Q: The target is a polymerase beta nucleotidyltransferase domain-containing protein from Bacteroidota.

Target sequence: MIKLSIPPQKHFDHYLFGSILYSENPSDIDIAIIYDKKFISLQDAIHYRHKLIERLSEFTPLEIDTILLSKEEEIEVEFLSNAKHLKI

Starting nanobody sequence: QLQLVESGGGLVQPGGSLRLSCEASGSVSRIILTAWYRQAPGKQRELVAWILTDGAIKYADSVKGRFTISRDNAKNTVYLQMNSLRPEDTAIYYCAAGLRGFSFEDLHWGKGTPVTVSS

This is the structural model for those sequences.
Amino acid sequence: MIKLSIPPQKHFDHYLFGSILYSENPSDIDIAIIYDKKFISLQDAIHYRHKLIERLSEFTPLEIDTILLSKEEEIEVEFLSNAKHLKI
Amino acid sequence: QLQLVESGGGLVQPGGSLRLSCEASGSVSRIILTAWYRQAPGKQRELVAWILTDGAIKYADSVKGRFTISRDNAKNTVYLQMNSLRPEDTAIYYCAAGLRGFSFEDLHWGKGTPVTVSS
């Protein structure tokens, strides 16, 4: 099983979700990126996401897909609260 | 080019039922989340329910136990079964989809289907 490690980034949290959590042959890697809207604008979060995908793509042939949401949005939509995930 | 078409809205009496459909076409293989939102006149749009392709589901507290979201993968259609309808469920109901790489601020939206619950 491929282990994916993301360096800590202030005001961002990262979670694996999707098939990689329960399949030995996942088709892609799904990452939920949570940012703190008090400190990070949406534009800066989008920029960070693009840079993160570029860095991670160097270490895996699998396609990296992301979901981006703020901590404030998570309170309303409860994506992490209702989807199986693993903090990384 | 994802397209979402809602159907099934209409006029119904309190206590009645309706089933909404959201049929997806185009880039359907890229969908990872489908959601129903609703907007009543003069109110902000609010989440009703969402479903992931792996089956995880969330309902808003105001509809839990009365509404059921489901998906028919063969038809690329997501349903919202609405039972025990109340006047406060009156709204335009929108289907929304998140494709791979989406943010919740940039969902793909349908045009909406109106639901009126009234005597």

A: The structures and binding effects are all computed rather than measured, so they may be mistaken.

Q: Numbering each chain sequentially, with no antibody scheme, what happens with p.Ser103Asn and p.Phe104Thr together in the binder's CDR3?

A: This mutant is predicted to be damaging, so the start remains the running best. Neither design can be placed reliably on the target, which leaves no contacts to explain the result, and the effects of the two edits cannot be separated.

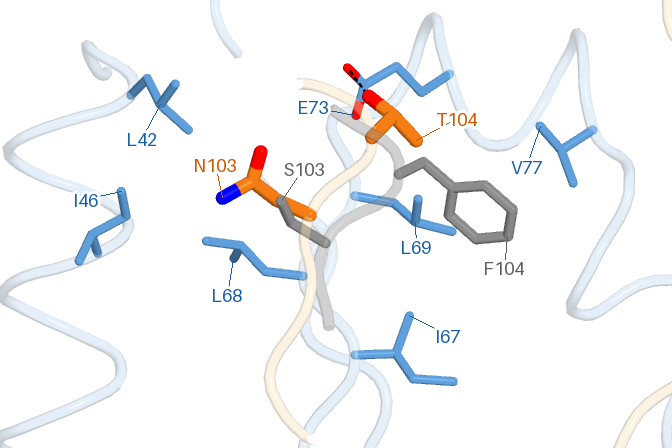
Binder edits p.Ser103Asn and p.Phe104Thr, with old side chains in gray, new ones in orange, and target residues including Leu68, Leu69 and Val77 in blue. The close-ups each come from a single predicted structure, whose polar contacts are dashed; some don't hold up in repeat predictions, and the text doesn't count them.

Q: What about p.Gly101Asn, in the same loop?

A: That edit is predicted to be advantageous, and the mutant becomes the running best. The binder now has a well-defined position. Its Asn101 pairs backbone to backbone with Thr66 on a target strand, and also makes a backbone hydrogen bond to target Arg49. The new amide bonds to both the backbone and the side chain of Thr66. Glycine is flexible and has no side chain to offer, so asparagine plausibly helps hold CDR3 against the strand.

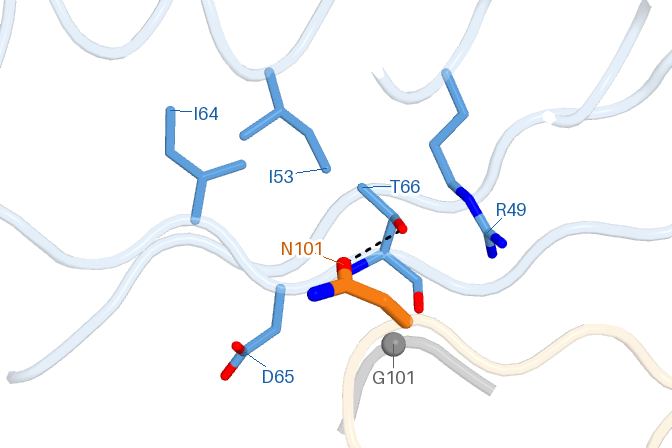
The p.Gly101Asn edit, with target Arg49, Asp65 and Thr66.

Q: How does p.Thr53Tyr in CDR2 fare?

A: It is predicted to be advantageous and joins Asn101 in the running best. The binder's Thr53 has no lasting contact with the target. Tyrosine reaches farther, resting against target Gly18 and Asp30 and hydrogen bonding to Asp30 and the backbone of Ser19. Either the ring's bulk or those bonds could account for the gain.

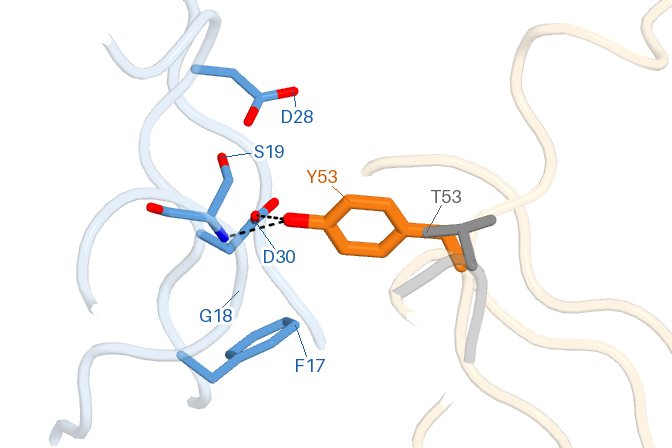
The p.Thr53Tyr edit beside target Gly18, Ser19 and Asp30.

Q: And p.Phe104Gln, back in CDR3?

A: This one is predicted to be strongly damaging and is not kept. In the running best, binder Phe104 lies against target Leu69 and Val77 while its backbone pairs with that of Leu68. With glutamine, the complex no longer has a dependable modelled arrangement. A flexible, polar amide is probably a poor substitute for an aromatic ring on this hydrophobic patch.

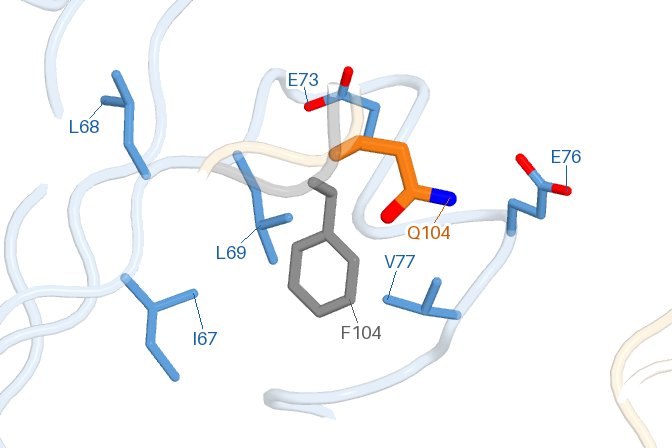
A close view of p.Phe104Gln with target Leu68, Leu69 and Val77.

Q: What does p.Tyr53Leu do in CDR2?

A: Leucine is predicted to be tolerated, with essentially no change, so the running best keeps tyrosine. Binder Leu53 gives up the contacts with target Gly18, Ser19 and Asp30 and forms no steady replacements. The contacts do not explain why it does equally well, but the result suggests that tyrosine's hydrogen bonds are dispensable.

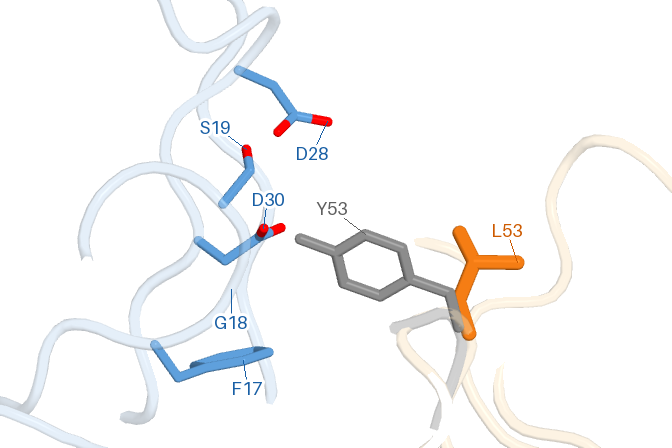
The p.Tyr53Leu edit near target Phe17, Gly18, Ser19 and Asp30.

Q: Suppose CDR2 takes p.Leu52Phe and p.Tyr53Asn together?

A: The pair is predicted to be damaging, and neither edit is carried forward. Binder Phe52 keeps leucine's contacts with target Phe17 and Phe79 and adds Ile67, but Asn53 loses everything tyrosine touches. Elsewhere, binder Trp50, Ala56 and Lys58 lose contacts with target Val77, Ala83 and Glu76, respectively, while the backbone of binder Glu105 gains a hydrogen bond to target Glu73. This mutant alone cannot show which edit is responsible.

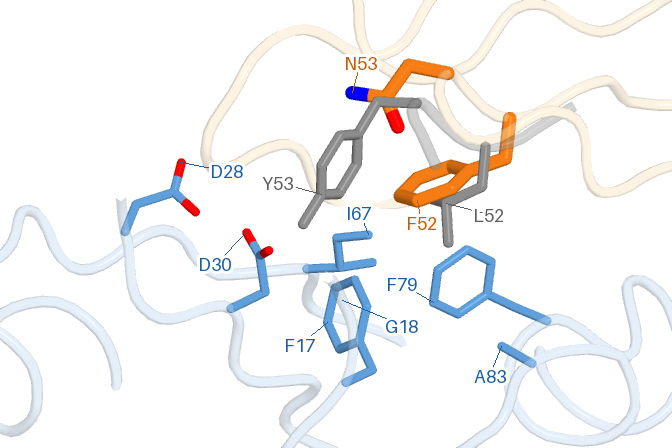
The p.Leu52Phe and p.Tyr53Asn edits, with target Phe17, Asp30, Ile67 and Phe79.

Q: And p.Tyr53Asn by itself?

A: Alone, it is also predicted to be damaging, and the running best stands. Binder Asn53 again makes no consistent contact where tyrosine meets target Gly18, Ser19 and Asp30. Leucine loses those contacts without penalty and is similar in size to asparagine, so polarity may be the difficulty. This edit could account for the preceding result without any harm from binder Phe52.

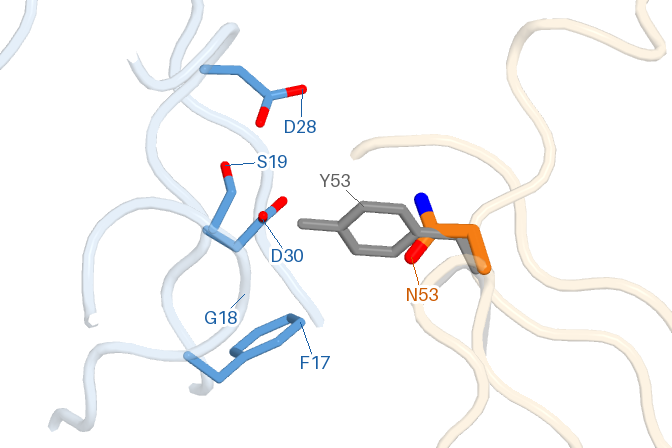
The p.Tyr53Asn edit alone, beside target Gly18, Ser19 and Asp30.

Q: What is the outcome for p.Tyr53Ser?

A: Serine is predicted to be severely damaging, so tyrosine stays. Beyond the contacts at this position, binder Leu52 loses its packing against target Phe17, and binder Lys58 its hydrogen bond to the backbone of target Glu76. Tyrosine and leucine both outperform threonine, asparagine and serine here. A reasonable inference is that a sizeable nonpolar surface helps CDR2 sit well.

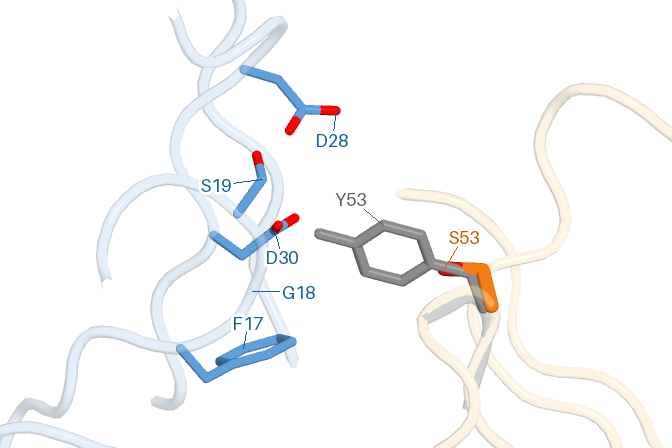
The p.Tyr53Ser edit with target Phe17, Ser19 and Asp30.

Q: How about p.Ser103Gly with p.Glu105Leu in CDR3?

A: That combination is predicted to be strongly damaging and is set aside. In the running best, binder Ser103 touches target Leu68. Binder Glu105 forms a salt bridge with target Lys37 and lies against Leu42 and Glu73, despite sharing the latter's negative charge. The mutant has no reliable placement. Glycine might loosen the loop, or leucine might suit the charged surroundings poorly, but neither effect is isolated.

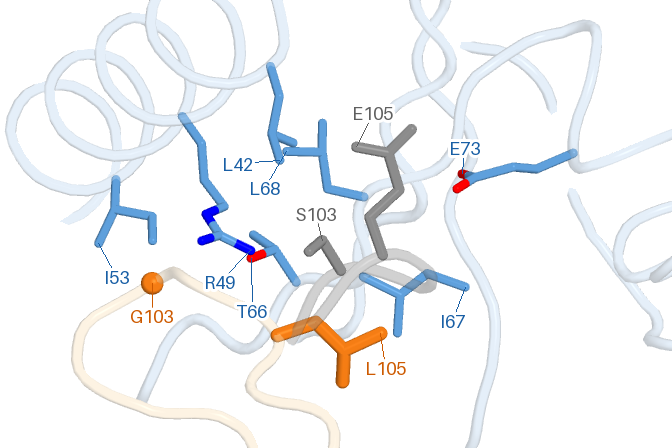
The p.Ser103Gly and p.Glu105Leu mutant laid onto the earlier design's pose, with target Leu42, Leu68 and Glu73.

Q: What comes of p.Ile32Arg in CDR1?

A: Arginine is predicted to be advantageous, giving a new running best. Binder Ile32 only grazes target Asp65 and Thr66, whereas Arg32 lies against Asp65 and forms salt bridges with Asp28, Asp30 and Asp65. A long, positive side chain appears to complement this acidic cluster.

Other contacts shift too. Binder Leu33 and Lys58 gain packing against target Phe79 and Glu78, respectively, and the backbone of binder Asn101 bonds to target Asp65. Meanwhile, binder Arg100 loses its salt bridge to Asp65, binder Tyr53 leaves target Gly18, and binder Phe102 loses a backbone hydrogen bond to target Arg49.

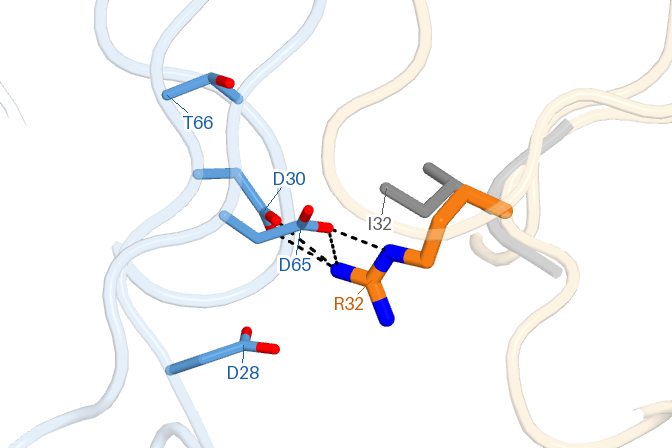
The p.Ile32Arg edit among target Asp28, Asp30, Asp65 and Thr66.

Q: What if CDR3 carries p.Arg100Asn and p.Ser103Ala?

A: Together they are predicted to be advantageous, and both enter the running best. Binder Arg100 has salt bridges to target Asp28 and Glu63 and rests on Asp65, while Asn100 merely brushes Glu63 and Asp65. Binder Ala103 touches target Leu68 just as serine does. Binder Leu33 and framework Leu47 also lose packing against target Phe79 and Val77, respectively. These contacts do not explain the gain, and neither edit can take the credit alone.

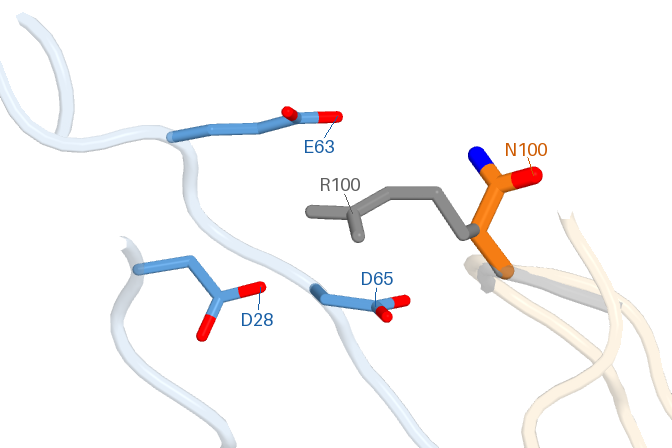
The p.Arg100Asn edit, with target Asp28, Glu63 and Asp65.

Q: How do p.Phe104Tyr and p.Glu105Arg do together in that loop?

A: They are predicted to be strongly damaging, leaving the running best unchanged. Binder Tyr104 retains the backbone pairing with target Leu68 and the contacts with Leu69 and Val77, but trades Ile67 for Glu73. Binder Arg105 still touches target Leu42, yet loses the salt bridge to Lys37 and a backbone hydrogen bond to Glu73. Binder Leu47 and Lys58 let go of target Glu76, although Lys58 gains a salt bridge with target Glu78. A hydroxyl in a hydrophobic patch could be costly, as could a positive charge near target Lys37.

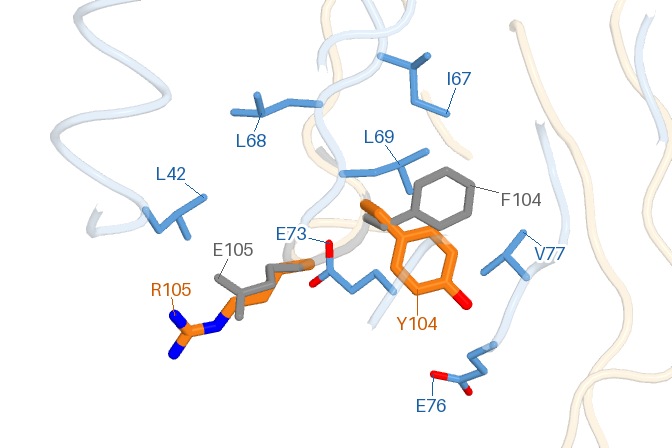
The p.Phe104Tyr and p.Glu105Arg edits beside target Leu42, Ile67, Leu69, Glu73 and Val77.

Q: And p.Arg32Thr in CDR1 combined with p.Ala103Arg in CDR3?

A: This mutant is predicted to be tolerated, about level with the running best, which it does not replace. Binder Thr32 loses the packing and salt bridge with target Asp65, arginine's remaining partner in the running best. Binder Arg103 keeps target Leu68 and also reaches Leu42 and Ile46, presumably using its long hydrocarbon stem. Among other shifts, binder Leu47 moves from target Glu76 to Val77, and binder Asn101 loses its backbone bond to target Asp65. A gain at one site may offset a loss at the other, or both edits may matter little.

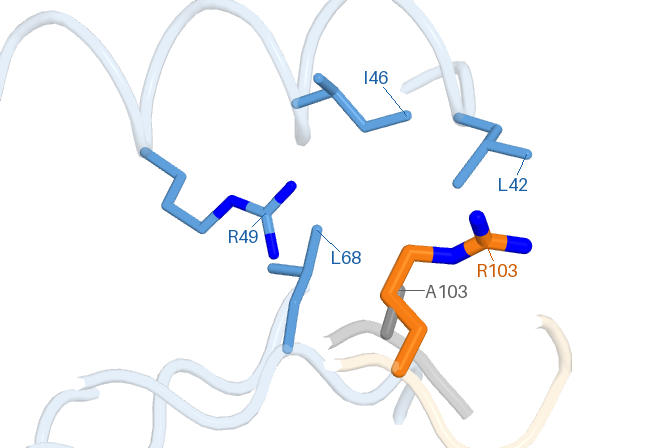
The p.Ala103Arg edit with target Leu42, Ile46, Arg49 and Leu68.

Q: What does p.Glu105Ser do in CDR3?

A: It is predicted to be tolerated, making no appreciable difference, and the running best keeps glutamate. Binder Ser105 preserves the backbone hydrogen bond to target Glu73. It gives up the salt bridge with target Lys37 and the contact with Leu42, but also removes a negative charge beside Glu73. Binder Leu47, Lys58 and Phe104 gain interactions with target Val77, Glu78 and Phe79, respectively. These changes may balance, and the bridge to Lys37 seems optional.

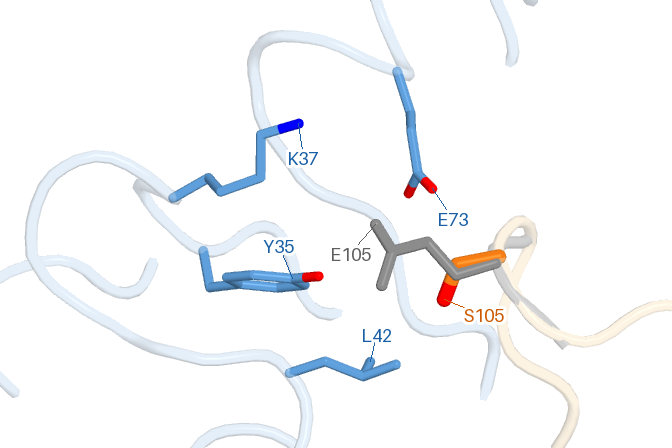
The p.Glu105Ser edit near target Tyr35, Lys37, Leu42 and Glu73.

Q: What about p.Ala103Trp, also in CDR3?

A: Tryptophan is predicted to be severely damaging, so alanine stays. Binder Ala103 sits against target Leu68, whereas the mutant cannot be positioned with any certainty. Length alone seems an unlikely cause, since arginine is accommodated in a double mutant. The broad, rigid ring may instead obstruct the backbone pairing that neighbouring binder Phe102 and Phe104 make with the target strand.

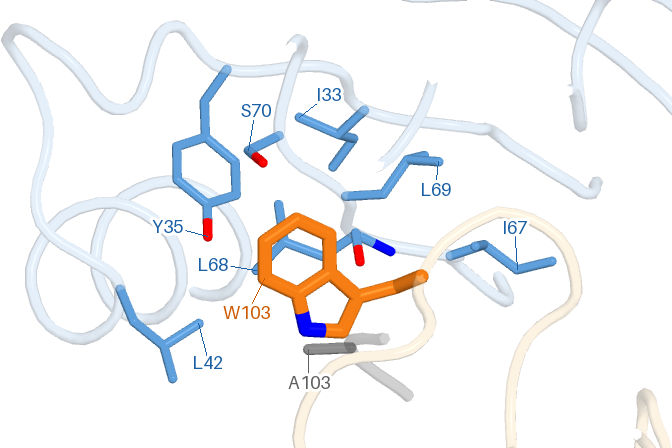
The p.Ala103Trp mutant laid onto the earlier design's pose, with target Tyr35, Leu42 and Leu68.

Q: How does CDR3 respond to p.Asn100His with p.Asn101Tyr?

A: The pair is predicted to be damaging and is not carried forward. Binder His100 packs against target Asp65 and hydrogen bonds to it, where asparagine makes only glancing contact. Binder Tyr101 keeps that position's backbone bonds and adds packing against target Arg49, Ile53 and Asp65. However, the side-chain bonds from binder Asn101 to target Thr66 disappear, as does the backbone pairing of binder Phe102 with Thr66. Added packing may not make up for a poorer fit to the strand, though the edits' separate effects are unknown.

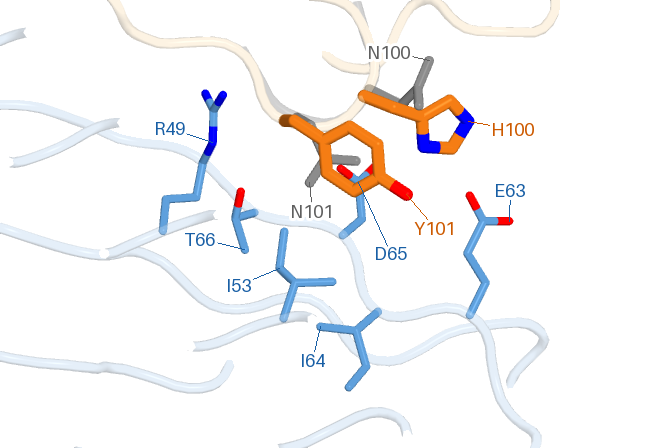
The p.Asn100His and p.Asn101Tyr edits, with target Arg49, Ile53, Asp65 and Thr66.

Q: Which design is best overall?

A: It is the mutant carrying p.Ile32Arg, p.Thr53Tyr, p.Arg100Asn, p.Gly101Asn and p.Ser103Ala. It is predicted to be far better than the start, and its interface is modelled with confidence.

Its sequence: QLQLVESGGGLVQPGGSLRLSCEASGSVSRIRLTAWYRQAPGKQRELVAWILYDGAIKYADSVKGRFTISRDNAKNTVYLQMNSLRPEDTAIYYCAAGLNNFAFEDLHWGKGTPVTVSS

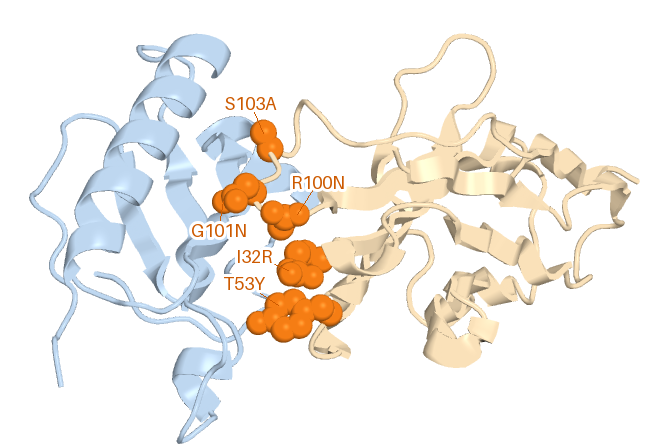
The whole final complex, with the target in pale blue, the binder in pale orange, and side chains that differ from the start as orange spheres.

Q: What does this target want from a binder?

A: The predictions favor a CDR3 whose residues 101 to 104 run along the target strand from Thr66 to Leu68, pairing backbone to backbone. Binder Asn101 adds amide hydrogen bonds to target Thr66, and binder Phe104 supplies a nonpolar ring for target Ile67, Leu69 and Val77. Alanine suits binder position 103, at least alongside Asn100, while position 105 accepts glutamate or serine.

In CDR2, they favor tyrosine or leucine at position 53, with binder Trp50 and Leu52 covering the hydrophobic surface around target Phe79. In CDR1, arginine is preferred to isoleucine at position 32, facing the acidic patch around target Asp65.

They disfavor small polar residues at binder position 53, glycine at 101, tryptophan at 103 and glutamine at 104. The binder combinations Gly103 with Leu105, Tyr104 with Arg105, and His100 with Tyr101 are also expected to weaken binding, although that evidence applies only to the pairs.